Scientist: An arginine on a helix, with a lysine one turn along, marks this site on the PDZ domain of bovine PDZ domain-containing protein 9. The binder is an antibody Fv, numbered sequentially along each chain.

Target: QTKLTVGSMGLGLIIIQHGPYLQISHLITKGAAARDGTLQPGDVLISVGYANVLGYTLREFLKLLQHITIGTILQIKVYR

Starting design: VH: EVKLEESGGGLVQPGGSMKLSCAASGFTRNNYFIDWVRQSPEKGLEWVAEIIVYFLYTAIHYAESVKGRFTVSRDDSKSSVYLQMNSLRAEDTGIYYCSGTPYKYWGQGTLVTVSA VL: QVVLTQSPGIMSASPGEKVTITCSASSSVLLLYWFQQKPGTSPKLWIYSASTLASGVPARFRGSGSGTSYSLTISRMEAEDAATYYCQQSSSTPDTFGGGTKLEIK

This is the structural model for those sequences.
Amino acid sequence: QTKLTVGSMGLGLIIIQHGPYLQISHLITKGAAARDGTLQPGDVLISVGYANVLGYTLREFLKLLQHITIGTILQIKVYR
Amino acid sequence: EVKLEESGGGLVQPGGSMKLSCAASGFTRNNYFIDWVRQSPEKGLEWVAEIIVYFLYTAIHYAESVKGRFTVSRDDSKSSVYLQMNSLRAEDTGIYYCSGTPYKYWGQGTLVTVSA
Amino acid sequence: QVVLTQSPGIMSASPGEKVTITCSASSSVLLLYWFQQKPGTSPKLWIYSASTLASGVPARFRGSGSGTSYSLTISRMEAEDAATYYCQQSSSTPDTFGGGTKLEIK
């Protein structure tokens, strides 16, 4: 897990739907996740902040992220 | 700064067609949501359609009541999203809003009246 | 689709009164929004993710709930709070709205 600060490009993650799970596909160059260095492509999202996102569709997850204020620090838990 | 402005509403007869525009500025080109929402005294607020753009992922969804009759499209060079409405019915009458990111920003609305 | 039922449909409150508006969902939802709308204006996002106040919303507002039961509470009614309030879910397609609660000042 790690803590990321939401920037102008959000968390700097590109997420895909892989079956029932949300999986990191890419890290955006110079984005928050890339600068942090902990997360990697293939990681499966478990939680973002207080939200357990297991069982979320990509649509639901993307809608959740759109309301998060720039500067917010979010704890990210993944399964590798 | 995000700004949304709807246009294209007016009076149309049942069975007719109309195209609404949503001029959207201040959005990130590869990461935005635009929802069409309509409002009438009888049905209140009703979600109509959405377009989700997230890098290579693009999805468009429609309310069942408008599937097959309405089409959402976009023109990124004009920073615009469109709602093409065909086979209009009286129950499609209402104020149509475009809303972004999602529902955080709302335009002023454009009135569509479907009446014989 | 998820049906959202708001209660009451209309109510009045005196200045300083506590107000509670409820939103009941026909099945469990995760993304629950509240909107405020005054006559002649567009809806304004008021509360998102069930409990987070949108920018500029007075601290006297509170959102709470989970699953199928949600509420919007005003700790002390003010005249400017008179409006229609809508709940909305975005957890499953299609997005759906509640029927609204018209809150009037006495």
């Amino acid at each position: 897990q790690t803590k990321l600060t939401v920037g102008s490009m959000g968390l700097g993650l590109i997420i895909i739907q892989h079956g029932p799970y949300l999986q990191i596909s890419h890290l955006i160059t110079k984005g928050a996740a890339a600068r942090d260095g902990t997360l990697q492509p293939g990681d499966v999202l478990i939680s973002v902040g207080y939200a357990n996102v297991l069982g979320y569709t990509l649509r639901e997850f993307l809608k959740l992220l759109q309301h998060i204020t720039i500067g917010t620090i979010l704890q990210i838990k993944v399964y590798r | 700064e995000v700004k949304l402005e709807e246009s294209g509403g007016g009076l149309v007869q049942p069975g007719g067609s109309m195209k609404l525009s949503c001029a959207a500025s201040g959005f990130t080109r590869n990461n935005y949501f635009i929802d069409w929402v309509r409002q009438s005294p009888e049905k209140g607020l009703e979600w109509v359609a959405e377009i989700i753009v997230y890098f290579l992922y693009t999805a468009i969804h429609y309310a069942e009541s408008v599937k097959g009759r309405f089409t959402v499209s976009r023109d990124d060079s004009k920073s615009s999203v469109y709602l093409q409405m065909n086979s209009l019915r009286a129950e499609d009458t209402g104020i149509y809003y475009c809303s972004g990111t999602p529902y955080k920003y709302w335009g002023q609305g454009t009135l569509v009246t479907v009446s014989a | 689709q998820v049906v959202l039922t708001q209660s009451p449909g209309i109510m009045s409150a005196s200045p300083g009164e506590k107000v509670t508006i409820t939103c009941s969902a026909s099945s469990s939802v995760l993304l629950l929004y509240w909107f405020q709308q005054k006559p002649g204006t567009s809806p304004k996002l008021w509360i998102y993710s069930a409990s987070t106040l949108a920018s500029g919303v007075p601290a006297r507002f509170r959102g709470s709930g989970s699953g199928t039961s949600y509420s919007l509470t005003i700790s002390r009614m003010e005249a400017e709070d008179a409006a229609t309030y809508y709940c909305q879910q975005s957890s499953s397609t299609p997005d759906t709205f509640g029927g609204g609660t018209k809150l009037e000042i006495k």

Colleague: Those are the target's Arg59 and Lys63, which start out in salt bridges with the binder's heavy Glu50 and light Asp95. All structures and effects on binding here are computed, not measured.

Scientist: What does histidine in place of light Leu30, in CDR-L1, do?

Colleague: Predicted binding is improved. Leucine rests against target Tyr56. Histidine keeps that contact and hydrogen bonds to target Glu60, which light Ser91 now touches too, while heavy Thr101 slips off target Gln66. A polar ring probably suits a spot between an aromatic residue and an acid. This becomes the best design so far, and the swap carries forward.

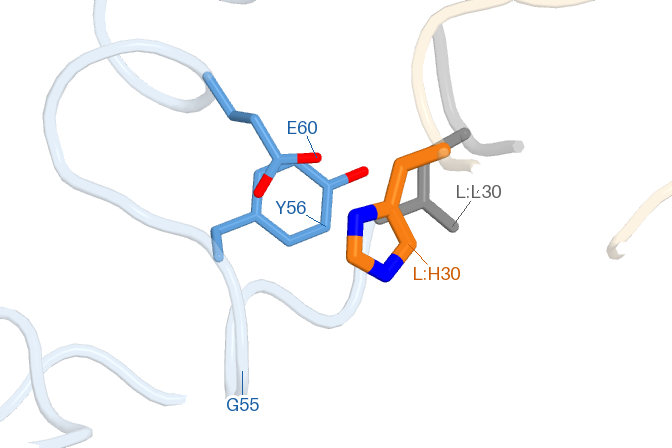
Histidine in place of light Leu30 near target Gly55, Tyr56 and Glu60, with the old side chain gray, the new one orange and target residues blue. Throughout, dashed lines are the polar contacts of just the one model drawn; only those that persist from model to model count as bonds in the text.

Scientist: And asparagine in place of heavy Phe55, in CDR-H2?

Colleague: Predicted binding is unchanged. Phenylalanine lies against target Ile28, whereas asparagine only grazes Ile28 and Leu13, and heavy Tyr54 loses its hydrogen bond to the target's Leu13 backbone. Those contacts seem to count for little. Phe55 stays.

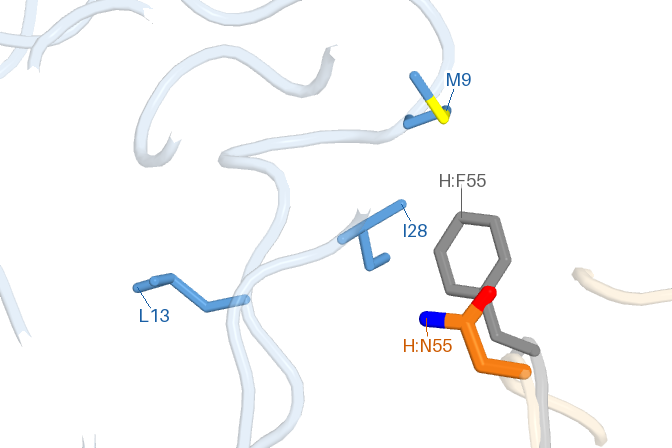
Asparagine in place of heavy Phe55, with target Met9, Leu13 and Ile28.

Scientist: What about tyrosine in place of heavy Pro102, in CDR-H3?

Colleague: That is expected to be a weaker binder. Tyrosine keeps proline's contacts with target Lys63 and His67, adding Gln66 and a backbone hydrogen bond to His67. Elsewhere, some contacts form, but heavy Asn31, Phe33 and Tyr57 lose their holds on target Gln66, Lys63 and Leu62, respectively. The larger ring may displace its neighbours, so proline remains.

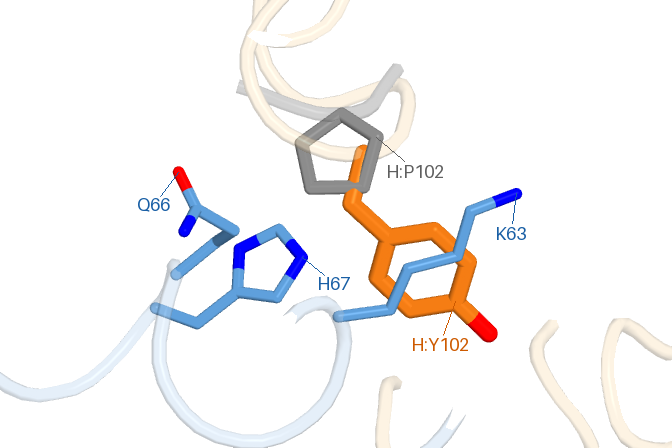
Tyrosine in place of heavy Pro102, with target Lys63, Gln66 and His67.

Scientist: Suppose CDR-H2 has valine in place of heavy Ile52.

Colleague: The swap is predicted to be harmless. Isoleucine reaches target Arg59, while the shorter valine has no lasting contact. Heavy Tyr57 and Asn31 also lose contacts, but heavy Arg29 gains hydrogen bonds to the backbone of target Leu65 and Ile68, perhaps compensating. The swap is not kept.

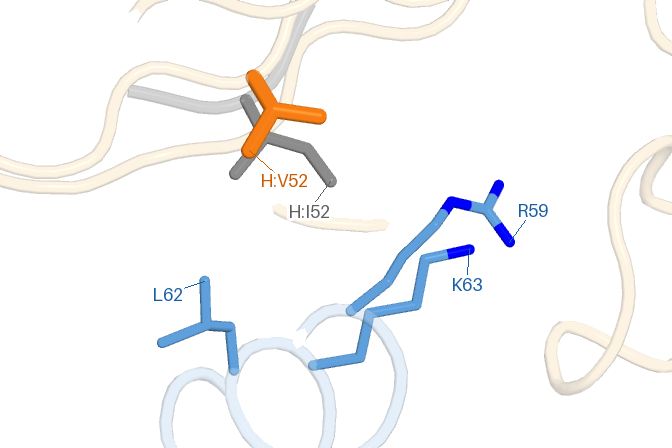
Valine in place of heavy Ile52, with target Arg59, Leu62 and Lys63.

Scientist: How about glutamine in place of heavy Thr101, in CDR-H3, with aspartate in place of light Ser90, in CDR-L3?

Colleague: The modelled interaction stays about the same. Threonine only brushes target Gln66 and His67, whereas glutamine hydrogen bonds to the Gln66 backbone. At light 90, a backbone hydrogen bond to target Arg59 gives way to salt bridges with Arg59 and Lys63. These look attractive, yet the pair brings no predicted gain, and neither swap is kept.

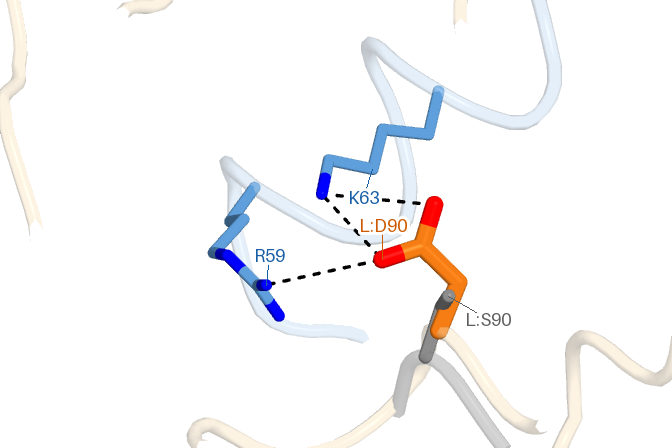
Aspartate in place of light Ser90, with target Arg59 and Lys63.

Scientist: What follows from isoleucine in place of light Leu31, in CDR-L1, plus arginine in place of light Tyr48, in the framework?

Colleague: A predicted loss. Leucine spans target Glu60 and Lys63, but isoleucine touches only Glu60. Arginine lies against target His67, as tyrosine does, and hydrogen bonds to its backbone. Meanwhile, light His30 and Ser91 lose their hydrogen bonds to Glu60. That may be the cost, though this round cannot separate the swaps. Both are dropped.

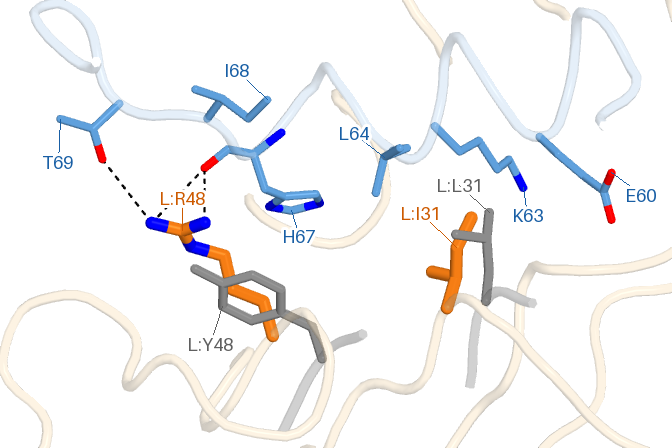
Isoleucine in place of light Leu31 and arginine in place of light Tyr48, with target Glu60, Lys63, Leu64, His67, Ile68 and Thr69.

Scientist: And tyrosine in place of heavy Glu50, in CDR-H2, with glycine in place of light Ser91, in CDR-L3?

Colleague: Predicted binding is sharply reduced. Tyrosine hydrogen bonds to target Arg59 but cannot replace glutamate's salt bridges to Arg59 and Lys63. Glycine gives up serine's hydrogen bond to target Glu60. Heavy Asp35 picks up a salt bridge to Arg59, while light Thr93 lets go of it. Losing the charge is a plausible cause, but either swap could contribute. Neither survives.

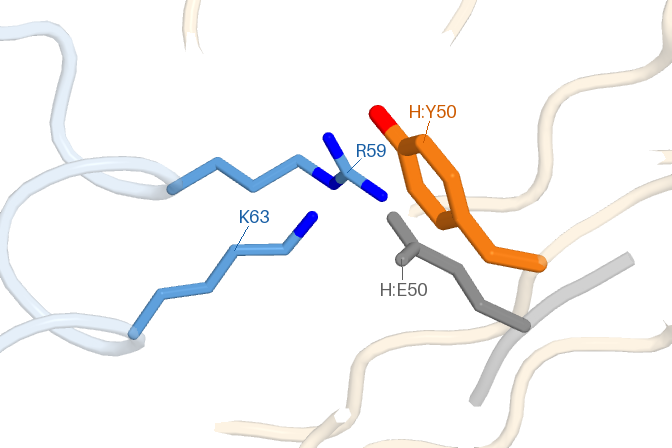
Tyrosine in place of heavy Glu50, with target Arg59 and Lys63.

Scientist: What happens with glycine in place of heavy Phe55?

Colleague: It is predicted to be harmless. The contact with target Ile28 disappears along with the side chain, and heavy Tyr54 again loses its bond to the target's Leu13 backbone. The ring appears dispensable, but with no predicted gain, the design stays as it is.

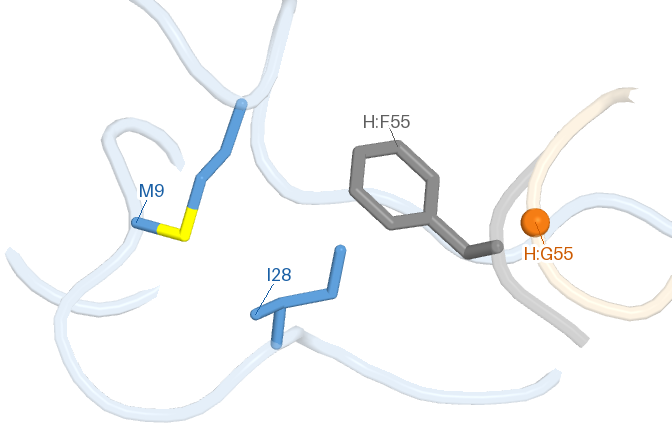
Glycine in place of heavy Phe55, with target Met9 and Ile28.

Scientist: And tyrosine in place of heavy Phe55?

Colleague: Again, predicted binding is unchanged. Tyrosine sits against target Ile28 as phenylalanine does, and its hydroxyl finds no partner. Small, polar and aromatic residues all seem tolerated here. Phe55 is retained.

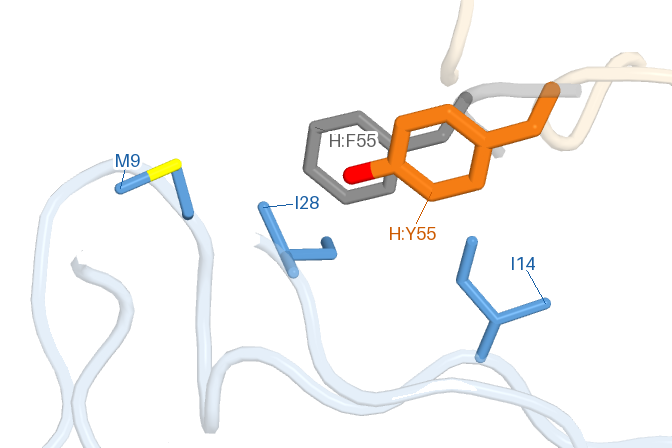
Tyrosine in place of heavy Phe55, with target Met9, Ile14 and Ile28.

Scientist: What does arginine in place of light Tyr48 do by itself?

Colleague: The modelled interaction gets weaker. Both side chains touch target His67, and light Leu31 shifts from target Lys63 to Leu64. The contacts don't clearly explain the result, though a flat, neutral ring may suit histidine better than a flexible positive chain. This swap could account for the earlier pair's predicted loss. Tyr48 stays.

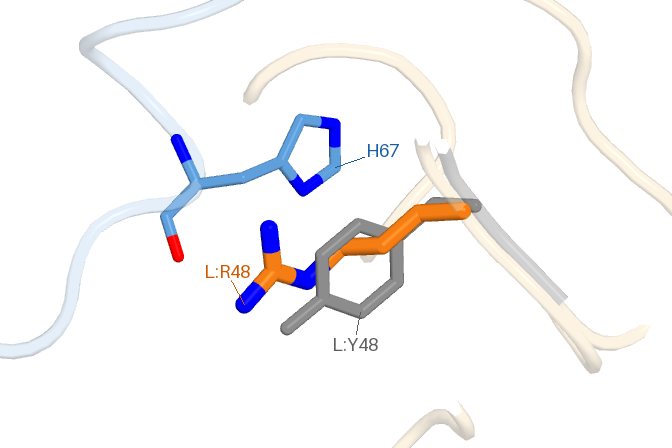
Arginine in place of light Tyr48, with target His67.

Scientist: In CDR-L2, what about isoleucine in place of light Ser49 and asparagine in place of light Thr52?

Colleague: Together they are predicted to be helpful. Serine hardly reaches target Leu64, while isoleucine nestles against both Leu64 and His67. Neither residue at light 52 makes a steady contact. Added hydrophobic packing is the likely explanation, although no variant isolates it. Both swaps join His30 in the best design so far.

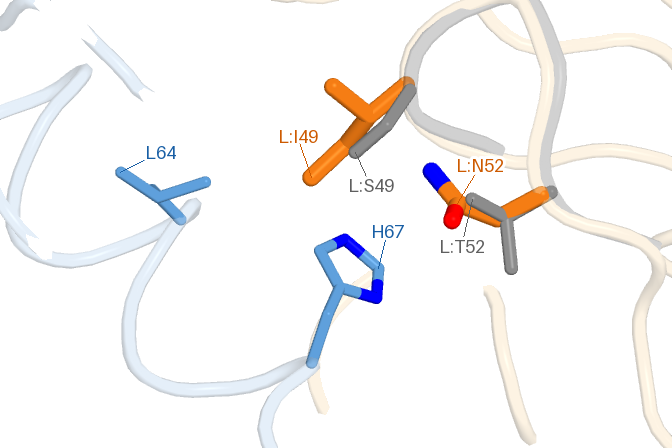
Isoleucine in place of light Ser49 and asparagine in place of light Thr52, with target Leu64 and His67.

Scientist: What comes of lysine in place of heavy Glu50?

Colleague: A large predicted loss. Glutamate bridges target Arg59 and Lys63. With lysine, the complex cannot be modelled reliably, so there are no new contacts to describe. A positive charge facing positive residues would be expected to repel them. Together with the tyrosine result, this suggests the position needs its acid, and Glu50 remains.

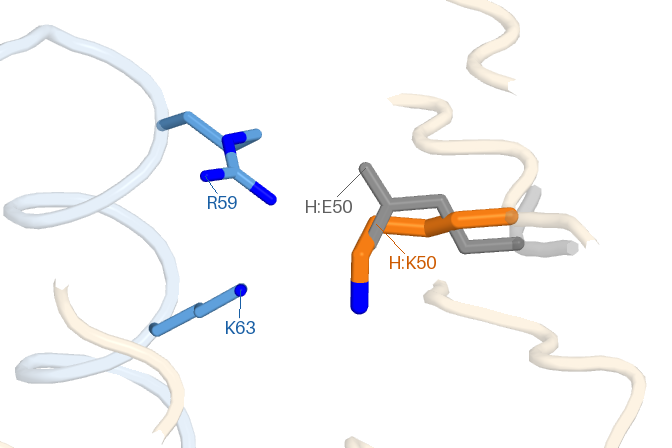
Lysine in place of heavy Glu50, with target Arg59 and Lys63.

Scientist: And aspartate in place of light Ser90, this time alone?

Colleague: It is predicted to be harmful. Aspartate keeps serine's backbone hydrogen bond to target Arg59 and adds salt bridges to Arg59 and Lys63, while light Leu31 loses touch with Lys63. Heavy Glu50 and light Asp95 already pair with those charges, so another acid may add little and cost something to bury. That would also fit the earlier pair's lack of predicted gain, on a different background. Serine stays.

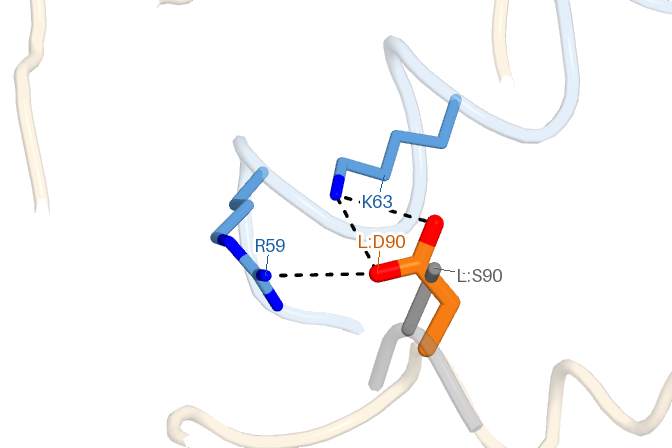
Aspartate in place of light Ser90, with target Arg59 and Lys63.

Scientist: How does valine in place of light Ser92, in CDR-L3, fare?

Colleague: Predicted binding holds steady. Serine and valine both merely skim target Arg59, so this position probably contributes little. The swap is left out.

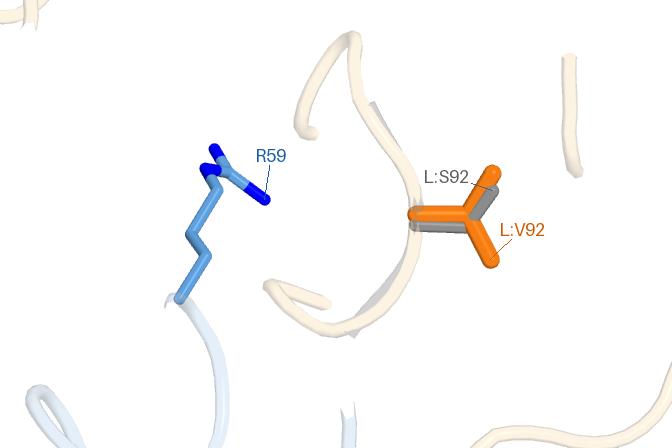
Valine in place of light Ser92, with target Arg59.

Scientist: What about phenylalanine in place of heavy Tyr54, in CDR-H2?

Colleague: The modelled interaction is about as strong as before. Either ring rests on target Leu62, which suggests the hydroxyl is unnecessary in this design. Tyr54 is kept.

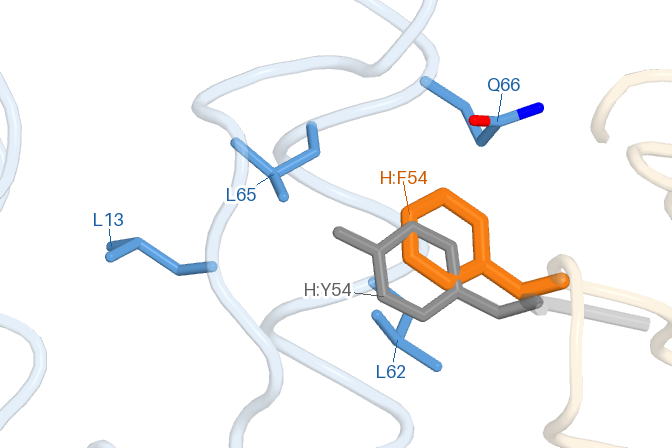
Phenylalanine in place of heavy Tyr54, with target Leu13, Leu62, Leu65 and Gln66.

Scientist: And aspartate in place of heavy Thr101?

Colleague: This is expected to be a stronger binder. Where threonine only brushes target Gln66 and His67, aspartate presses against Gln66 and hydrogen bonds to it, though heavy Asn31 gives up a bond to that residue. A short carboxylate may be well placed to accept a bond from the glutamine's amide. The swap enters the best design so far.

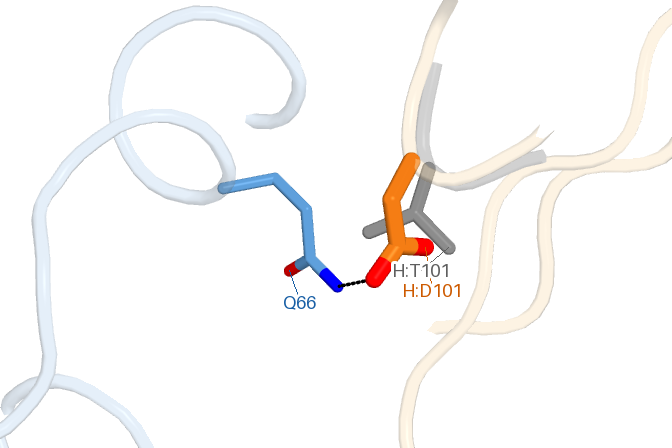
Aspartate in place of heavy Thr101, with target Gln66.

Scientist: What about tyrosine in place of heavy Phe33, in CDR-H1, with threonine in place of light Ser91?

Colleague: The modelled interaction gets much weaker. Tyrosine keeps phenylalanine's contacts with target Leu62, Lys63 and Gln66 and adds a hydrogen bond to the Leu62 backbone. Threonine bonds to target Glu60 as serine does. Light Leu31 and Ser90 lose contacts with Lys63, while other contacts form. Crowding from either swap is possible, but the contacts don't explain so large a drop. Both are discarded.

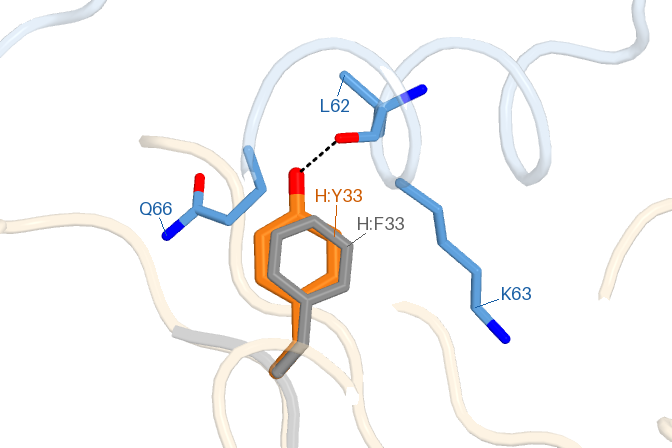
Tyrosine in place of heavy Phe33, with target Leu62, Lys63 and Gln66.

Scientist: Which design is best overall?

Colleague: The one with light His30, Ile49 and Asn52 and heavy Asp101. It is expected to be a much stronger binder than the start, with moderate confidence in the modelled interface.

Final design: VH: EVKLEESGGGLVQPGGSMKLSCAASGFTRNNYFIDWVRQSPEKGLEWVAEIIVYFLYTAIHYAESVKGRFTVSRDDSKSSVYLQMNSLRAEDTGIYYCSGDPYKYWGQGTLVTVSA VL: QVVLTQSPGIMSASPGEKVTITCSASSSVHLLYWFQQKPGTSPKLWIYIASNLASGVPARFRGSGSGTSYSLTISRMEAEDAATYYCQQSSSTPDTFGGGTKLEIK

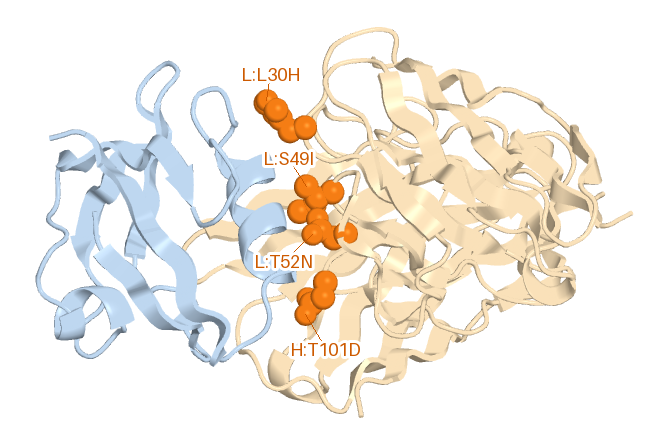
The final complex, with the target pale blue, the binder pale orange and side chains that differ from the start as orange spheres.

Scientist: So what does this target want from a binder?

Colleague: The predictions favor acids at heavy 50 and light 95 facing target Arg59 and Lys63, with the clearest evidence for heavy Glu50. Around them, they favor hydrogen bonding partners: light His30 and Ser91 for target Glu60, and heavy Asp101 for target Gln66. Packing comes from heavy Phe33 and Pro102 along the helix, an aromatic ring at heavy 54 on target Leu62, light Tyr48 on target His67 and, probably, hydrophobic light Ile49 on target Leu64. Heavy 52 and 55 and light 92 tolerate the swaps tried.

The predictions argue against lysine at heavy 50, arginine at light 48, an extra acid at light 90 and bulky tyrosine at heavy 102. They also disfavor tyrosine at heavy 50 or 33, though each appears only alongside a swap of light Ser91.